The target was the ferredoxin-like fold domain protein of the large ribosomal subunit uL30-like family: MSKIAVIRIKGPLQTTAPVKNTMAMLNLNKKFNCVVVEDTPAYKGMLKKVEHLVAWGEVTDETVKMLEKRKKGKYFALNPPKGGFERKGTKMPFKLRGAYGYRKEKINDLIKRML

The starting binder was an antibody Fv, with its heavy chain (HC) and light chain (LC) each numbered sequentially: VH: EVQLVESGGGLVQPGGSLRLSCAASGFTFSMFSMNWVRQAPGKGLEWVGEIEPRFMLHTTHYAESVKGRFTISRDDSKNSLYLQMNSLKTEDTAVYYCARLKVNEGPDDDSELRTSPWGQGTTVTVSS VL: DIVMTQTPLSLSVTPGQPASISCKSSQSLDDDDGKFALNWVLQKPGQSPQRLIYEVSKRASGVPDRFSGSGSGTDFTLKISRVEAEDVGVYYCMQSLWTPTFGQGTKLEIK

The site centred on a target loop running from about Pro80 to Lys91, rich in glycine and basic residues, with Arg97 and the helical Arg113 nearby. At the start, HC Glu50 and Glu52 formed salt bridges with target Arg87, HC Phe55 lay against target Glu86 and Arg113, and CDR-H3 met the early part of the loop. All structures and binding effects described here were computed, not measured.

Carrying HC M31E, the binder formed a stronger predicted interaction with the target than the starting design did. In CDR-H1, Met31 had rested on target Arg113, whereas the glutamate lay against target Lys82. Elsewhere, LC Asp33 gained a hydrogen bond to the target Gly11 backbone, and HC Glu112 lost its salt bridge to Lys82. An acid plausibly suited these basic surroundings, and this variant became the incumbent, the design on which further changes were made.

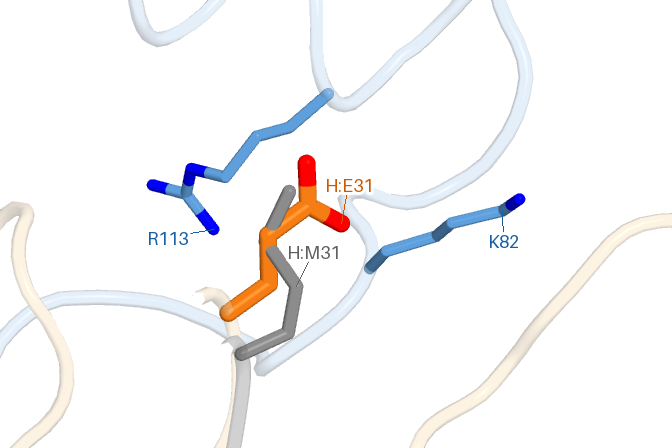
HC M31E is shown beside target Lys82 and Arg113, with the old side chain gray, the new one orange and target residues blue. Throughout, dashed lines are the polar contacts of just the one model drawn; the description keeps to bonds found in a majority of the models.

Where HC P107S and LC W98E were made together, predicted affinity climbed. Pro107 in CDR-H3 had touched target Asn79, and Trp98 in CDR-L3 had lain on target Arg87 and Lys88; both replacements made only glancing contact. The binder shifted, however, and HC Asn104 and Glu105 gained hydrogen bonds to the target Phe85 backbone. This reseating may explain the gain, though neither change could be credited alone. Both were carried forward.

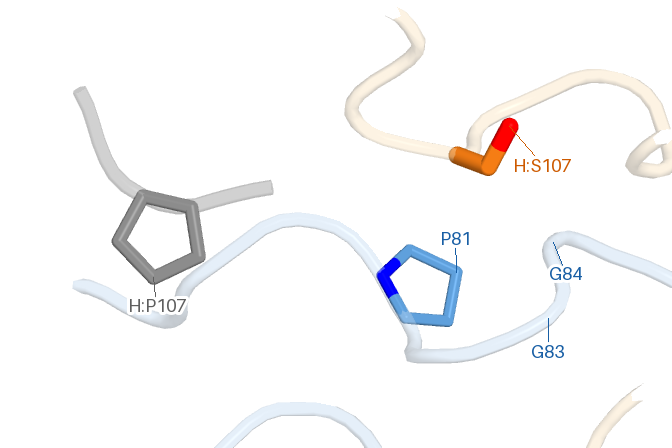
HC P107S is shown near target Pro81, Gly83 and Gly84, with the old binder laid onto the new pose.

The modelled affinity of the HC G106M variant, set against the incumbent, came out far behind. Gly106 had skimmed target Phe32, Pro80, Pro81, Gly84 and Phe85, and with methionine there the binder could not be placed reliably. This part of CDR-H3 probably needed glycine's small size or backbone freedom, and glycine stayed.

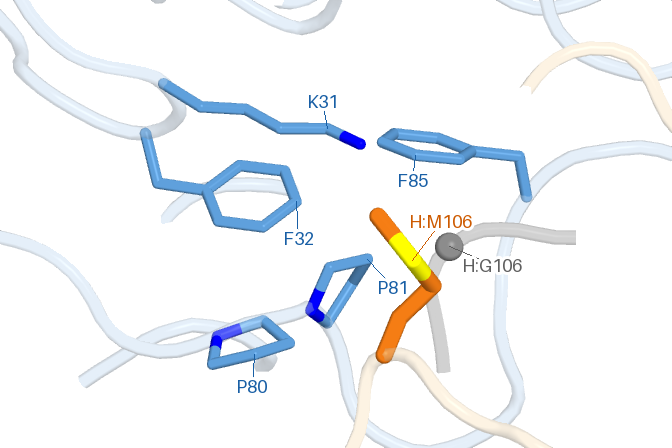
HC G106M is shown among target Phe32, Pro80, Pro81 and Phe85.

With HC E105S and LC D32S, the binder's predicted interaction was weaker than the incumbent's. HC Glu105 had hydrogen-bonded to target Phe85 and Thr90, while its replacement only grazed the loop. Serine at LC 32 kept a hydrogen bond to Thr90 but gave up the salt bridge to target Lys91. Either loss could have mattered, and a new salt bridge from HC Asp108 to target Lys31 did not compensate. Neither change was kept.

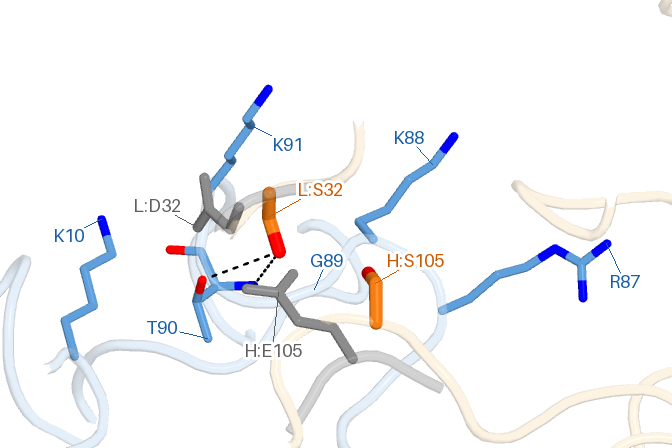
HC E105S and LC D32S are shown with target Arg87 through Lys91.

Where HC E112D was made, computed affinity was roughly preserved. Glu112 in CDR-H3 had hydrogen-bonded to the target Gly83 backbone, and the shorter aspartate held no lasting contact. That bond apparently contributed little, and the incumbent stood.

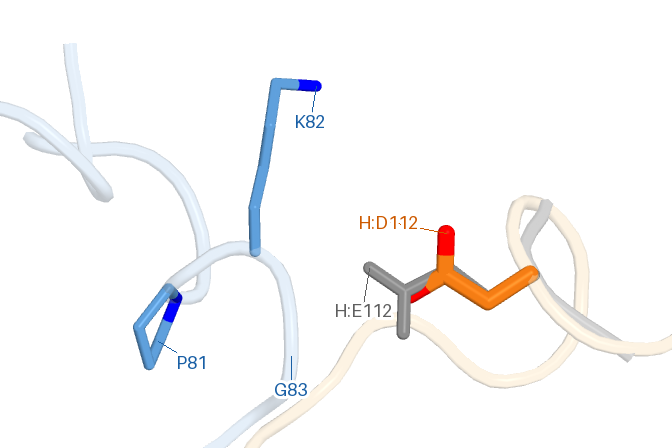
HC E112D is shown near target Pro81, Lys82 and Gly83.

The predicted affinity of the HC M56E variant came out about even with the incumbent's. Like methionine, this CDR-H2 glutamate lay against target Glu86, and it added a hydrogen bond to the target Arg87 backbone and a salt bridge to target Arg97. The cost of stripping water from a charge next to another acid may have cancelled those gains. Methionine was retained.

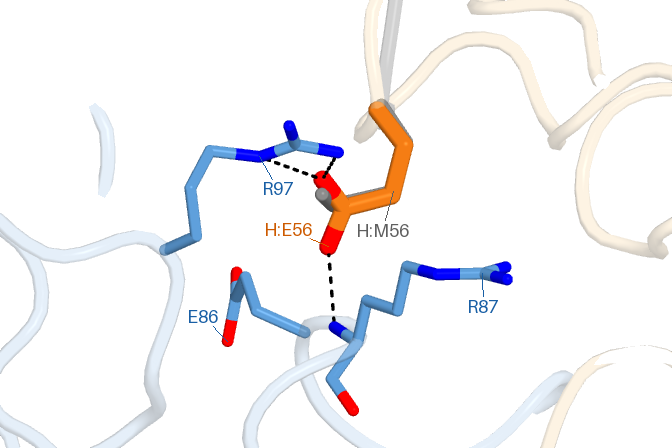
HC M56E is shown with target Glu86, Arg87 and Arg97.

Carrying HC F55V, the binder was predicted to interact far more weakly than the incumbent. The CDR-H2 phenylalanine had spanned target Phe85, Glu86 and Arg113, while the valine variant had no dependable binding arrangement. A short, branched side chain presumably could not cover that surface, and the change was dropped.

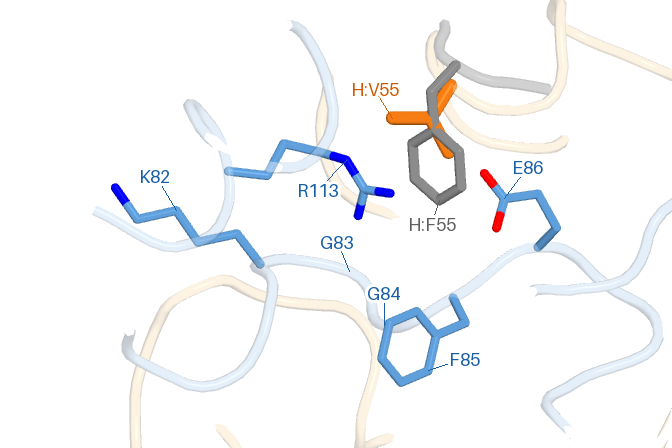
HC F55V is shown laid onto the earlier pose, near target Phe85, Glu86 and Arg113.

Where HC S33D was made, modelled affinity climbed. Ser33 in CDR-H1 had lacked a steady partner, but aspartate formed a salt bridge with target Arg87, joining HC Glu50 and Glu52. Arginine can engage several carboxylates at once, and the extra pairing seemingly outweighed lost packing between HC Phe55 and target Glu86 and between HC His61 and Arg87. This variant became the incumbent.

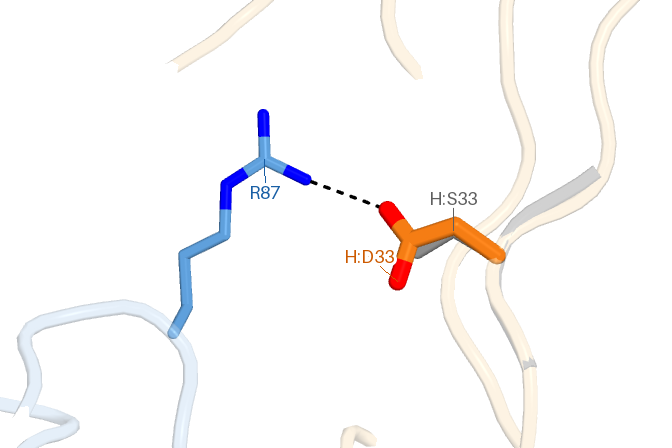
HC S33D is shown beside target Arg87.

The predicted affinity of the variant with HC T28E and F32L, set against the new incumbent, came out behind. Glu28 lay against target Lys82, which threonine had only brushed, while Leu32 lost most of phenylalanine's contact with target Gly83. The HC Asp33 salt bridge and the bond from HC Asn104 to target Phe85 also disappeared. The ring may have braced its neighbours, but the two changes were not separated, and both were discarded.

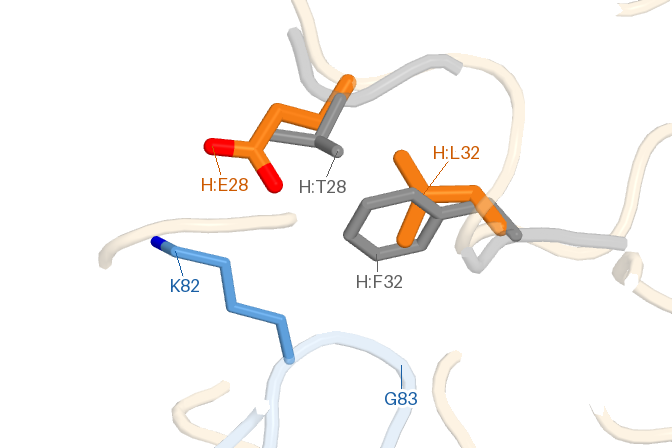
HC T28E and F32L are shown with target Lys82 and Gly83.

Carrying LC D32M, the binder formed a weaker modelled interaction than the incumbent. Methionine in CDR-L1 rested on target Thr90 and Lys91 but could not reproduce aspartate's salt bridge to the lysine. The earlier serine had lost the same bridge, which suggested that charge mattered here. Aspartate stayed.

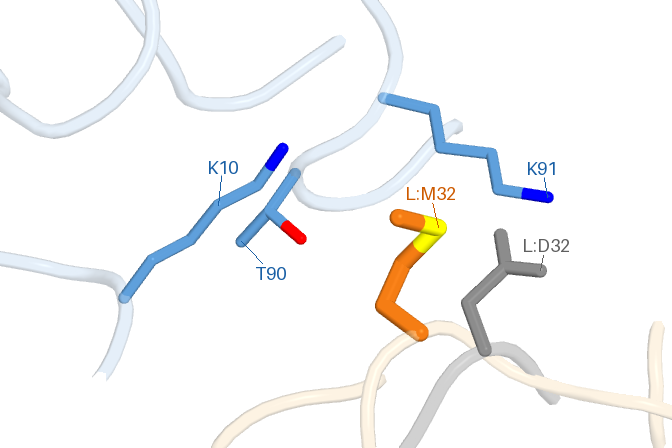
LC D32M is shown near target Lys10, Thr90 and Lys91.

Where HC N104D was made, predicted affinity fell steeply. Asn104 had lain on target Gly84 and hydrogen-bonded to the backbone of Gly83 and Phe85; with aspartate, no trustworthy complex emerged. The two side chains are similar in shape, but aspartate lacks the amide hydrogen-bond donor and may have put a negative charge against backbone carbonyls. The change was rejected.

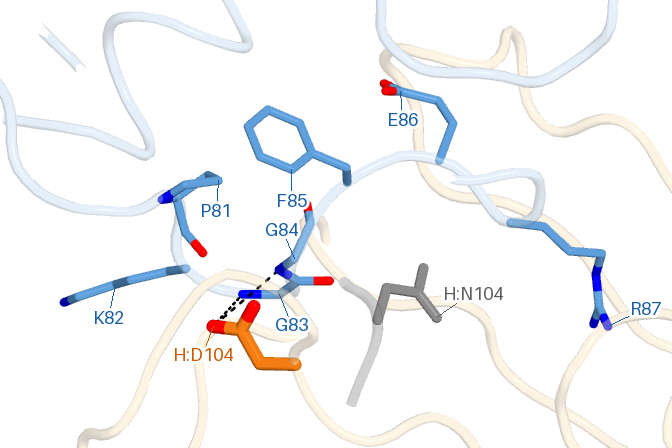
HC N104D is shown along target Pro81 through Arg87.

The computed affinity of the HC E50W variant came out behind the incumbent's. Tryptophan lay against target Arg87, where glutamate had made a salt bridge. Aromatic rings can pair well with arginine, but this one apparently offered less than the charge had, so Glu50 remained.

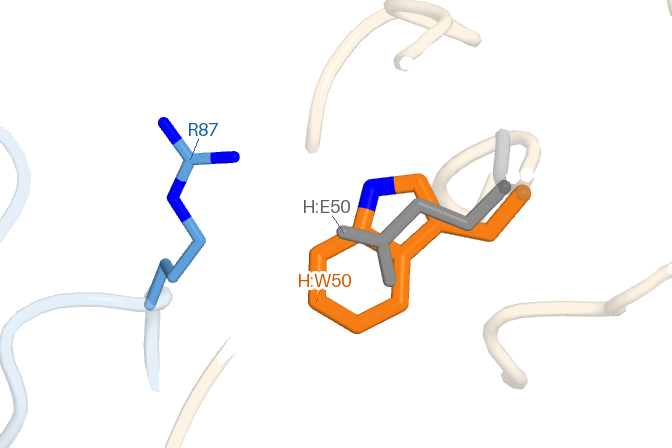
HC E50W is shown beside target Arg87.

With HC N104Y and E105K, the binder formed a far weaker predicted interaction than the incumbent. The original pair had hydrogen-bonded to target Gly83, Phe85 and Thr90. The variant docked differently, with Tyr104 on target Met25 and the Lys105 backbone bonded to target Asn21. Added bulk, a positive charge facing a basic loop, or both could have displaced it. Neither change was kept.

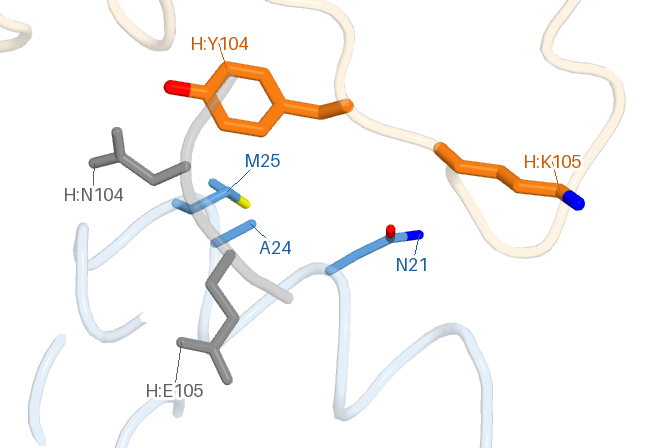
HC N104Y and E105K are shown near target Asn21, Ala24 and Met25, with the old binder laid onto the new pose.

Where HC E31M and S107P restored two starting residues, modelled affinity dropped sharply. Glu31 had lain against target Lys82 and Arg113, and Ser107 had lightly touched the loop; without them, the binder's placement was uncertain. This agreed with the earlier gains but did not apportion the loss between the two positions. The incumbent stood.

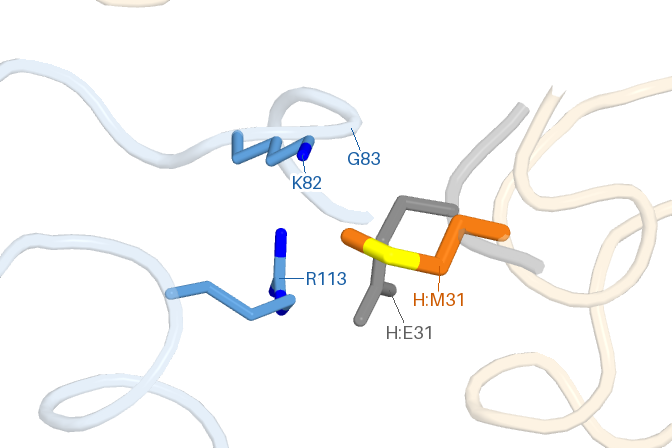
HC E31M is shown with target Lys82, Gly83 and Arg113.

The predicted affinity of the variant with HC N104Y alone came out far behind the incumbent's. The binder again docked differently, trading asparagine's bonds to the loop backbone for tyrosine contacts with target Ala24 and Met25. Tyrosine was thus disruptive even without the neighbouring lysine. Together with the aspartate result, this pointed to a need for both small size and a neutral amide, and Asn104 stayed.

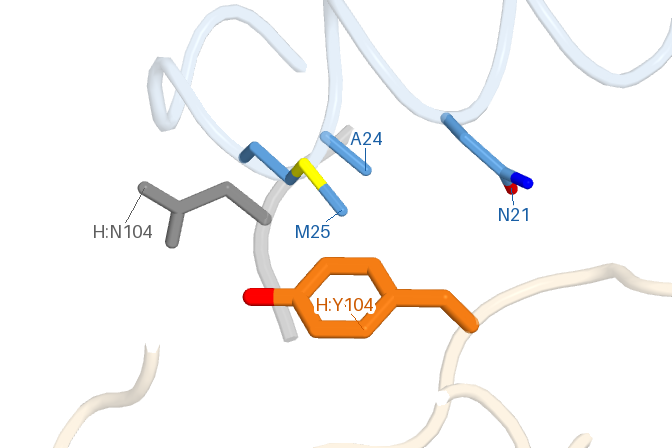
HC N104Y is shown near target Asn21, Ala24 and Met25, with the old binder laid onto the new pose.

Carrying HC E52Y, the binder formed a far weaker computed interaction than the incumbent. Glu52 had made salt bridges to both target Arg87 and Arg97, and the tyrosine variant could not be docked with confidence. Losing two charge pairings while adding bulk was the likely cause, and the change was dropped.

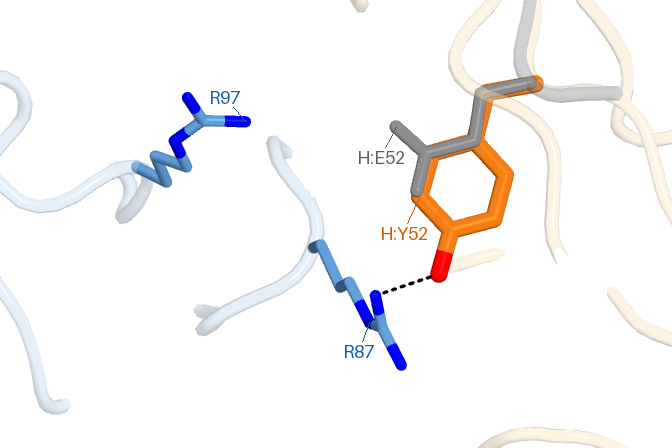
HC E52Y is shown with target Arg87 and Arg97.

Where HC F55W was made, predicted affinity slipped. Tryptophan kept phenylalanine's contacts with target Phe85 and Arg113 and added Gly83 and Glu86, while HC Arg54 gained a salt bridge to target Asp109. These contacts did not explain the decline. Phenylalanine, which had also outperformed valine, was retained.

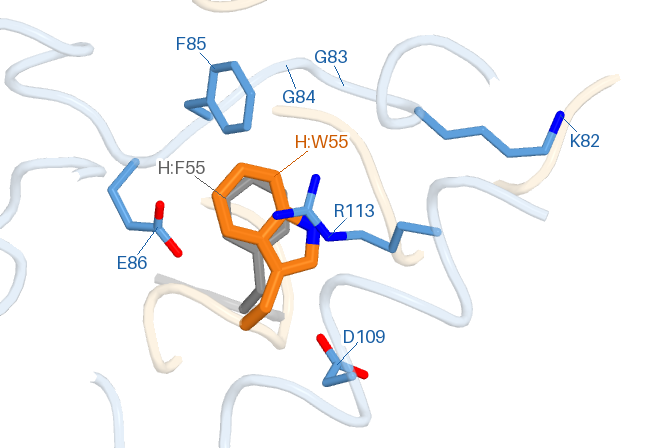
HC F55W is shown among target Gly83, Phe85, Glu86, Asp109 and Arg113.

The best design of the series carried HC M31E, S33D and P107S with LC W98E. Its interface was modelled with confidence, and it was predicted to bind far better than the start: VH: EVQLVESGGGLVQPGGSLRLSCAASGFTFSEFDMNWVRQAPGKGLEWVGEIEPRFMLHTTHYAESVKGRFTISRDDSKNSLYLQMNSLKTEDTAVYYCARLKVNEGSDDDSELRTSPWGQGTTVTVSS VL: DIVMTQTPLSLSVTPGQPASISCKSSQSLDDDDGKFALNWVLQKPGQSPQRLIYEVSKRASGVPDRFSGSGSGTDFTLKISRVEAEDVGVYYCMQSLETPTFGQGTKLEIK

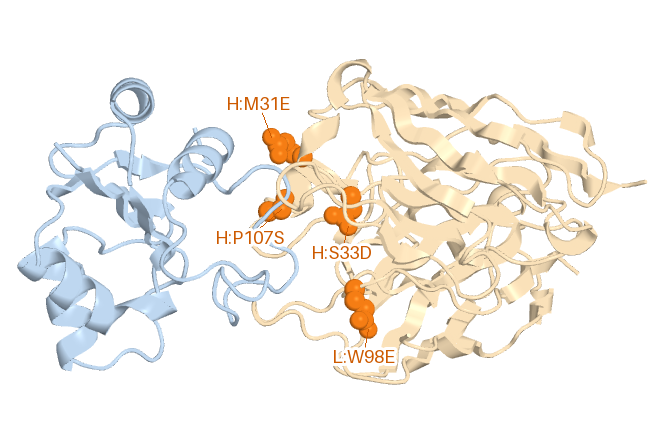
The final complex is shown with the target pale blue, the binder pale orange and the side chains that differ from the start as orange spheres.

Against this target, the predictions favored acids placed at particular basic residues: HC Asp33, Glu50 and Glu52 around target Arg87, with Glu52 also reaching Arg97; HC Glu31 beside target Lys82 and Arg113; and LC Asp32 at target Lys91. They also favored a CDR-H3 lying close along the target loop's backbone, with a small neutral amide at HC 104, glycine at 106 and, on the evidence of paired changes only, glutamate at 105 and serine at 107, the last alongside LC Glu98. Phenylalanine was the preferred packing residue at HC 55, and possibly at HC 32.

The predictions disfavored replacing the salt-bridging acids with bulky neutral residues, adding bulk at HC 104 or 106 or a negative charge at 104, and shrinking or enlarging HC Phe55. HC 56 and 112 tolerated the changes tried, and extra contacts alone did not guarantee stronger predicted binding.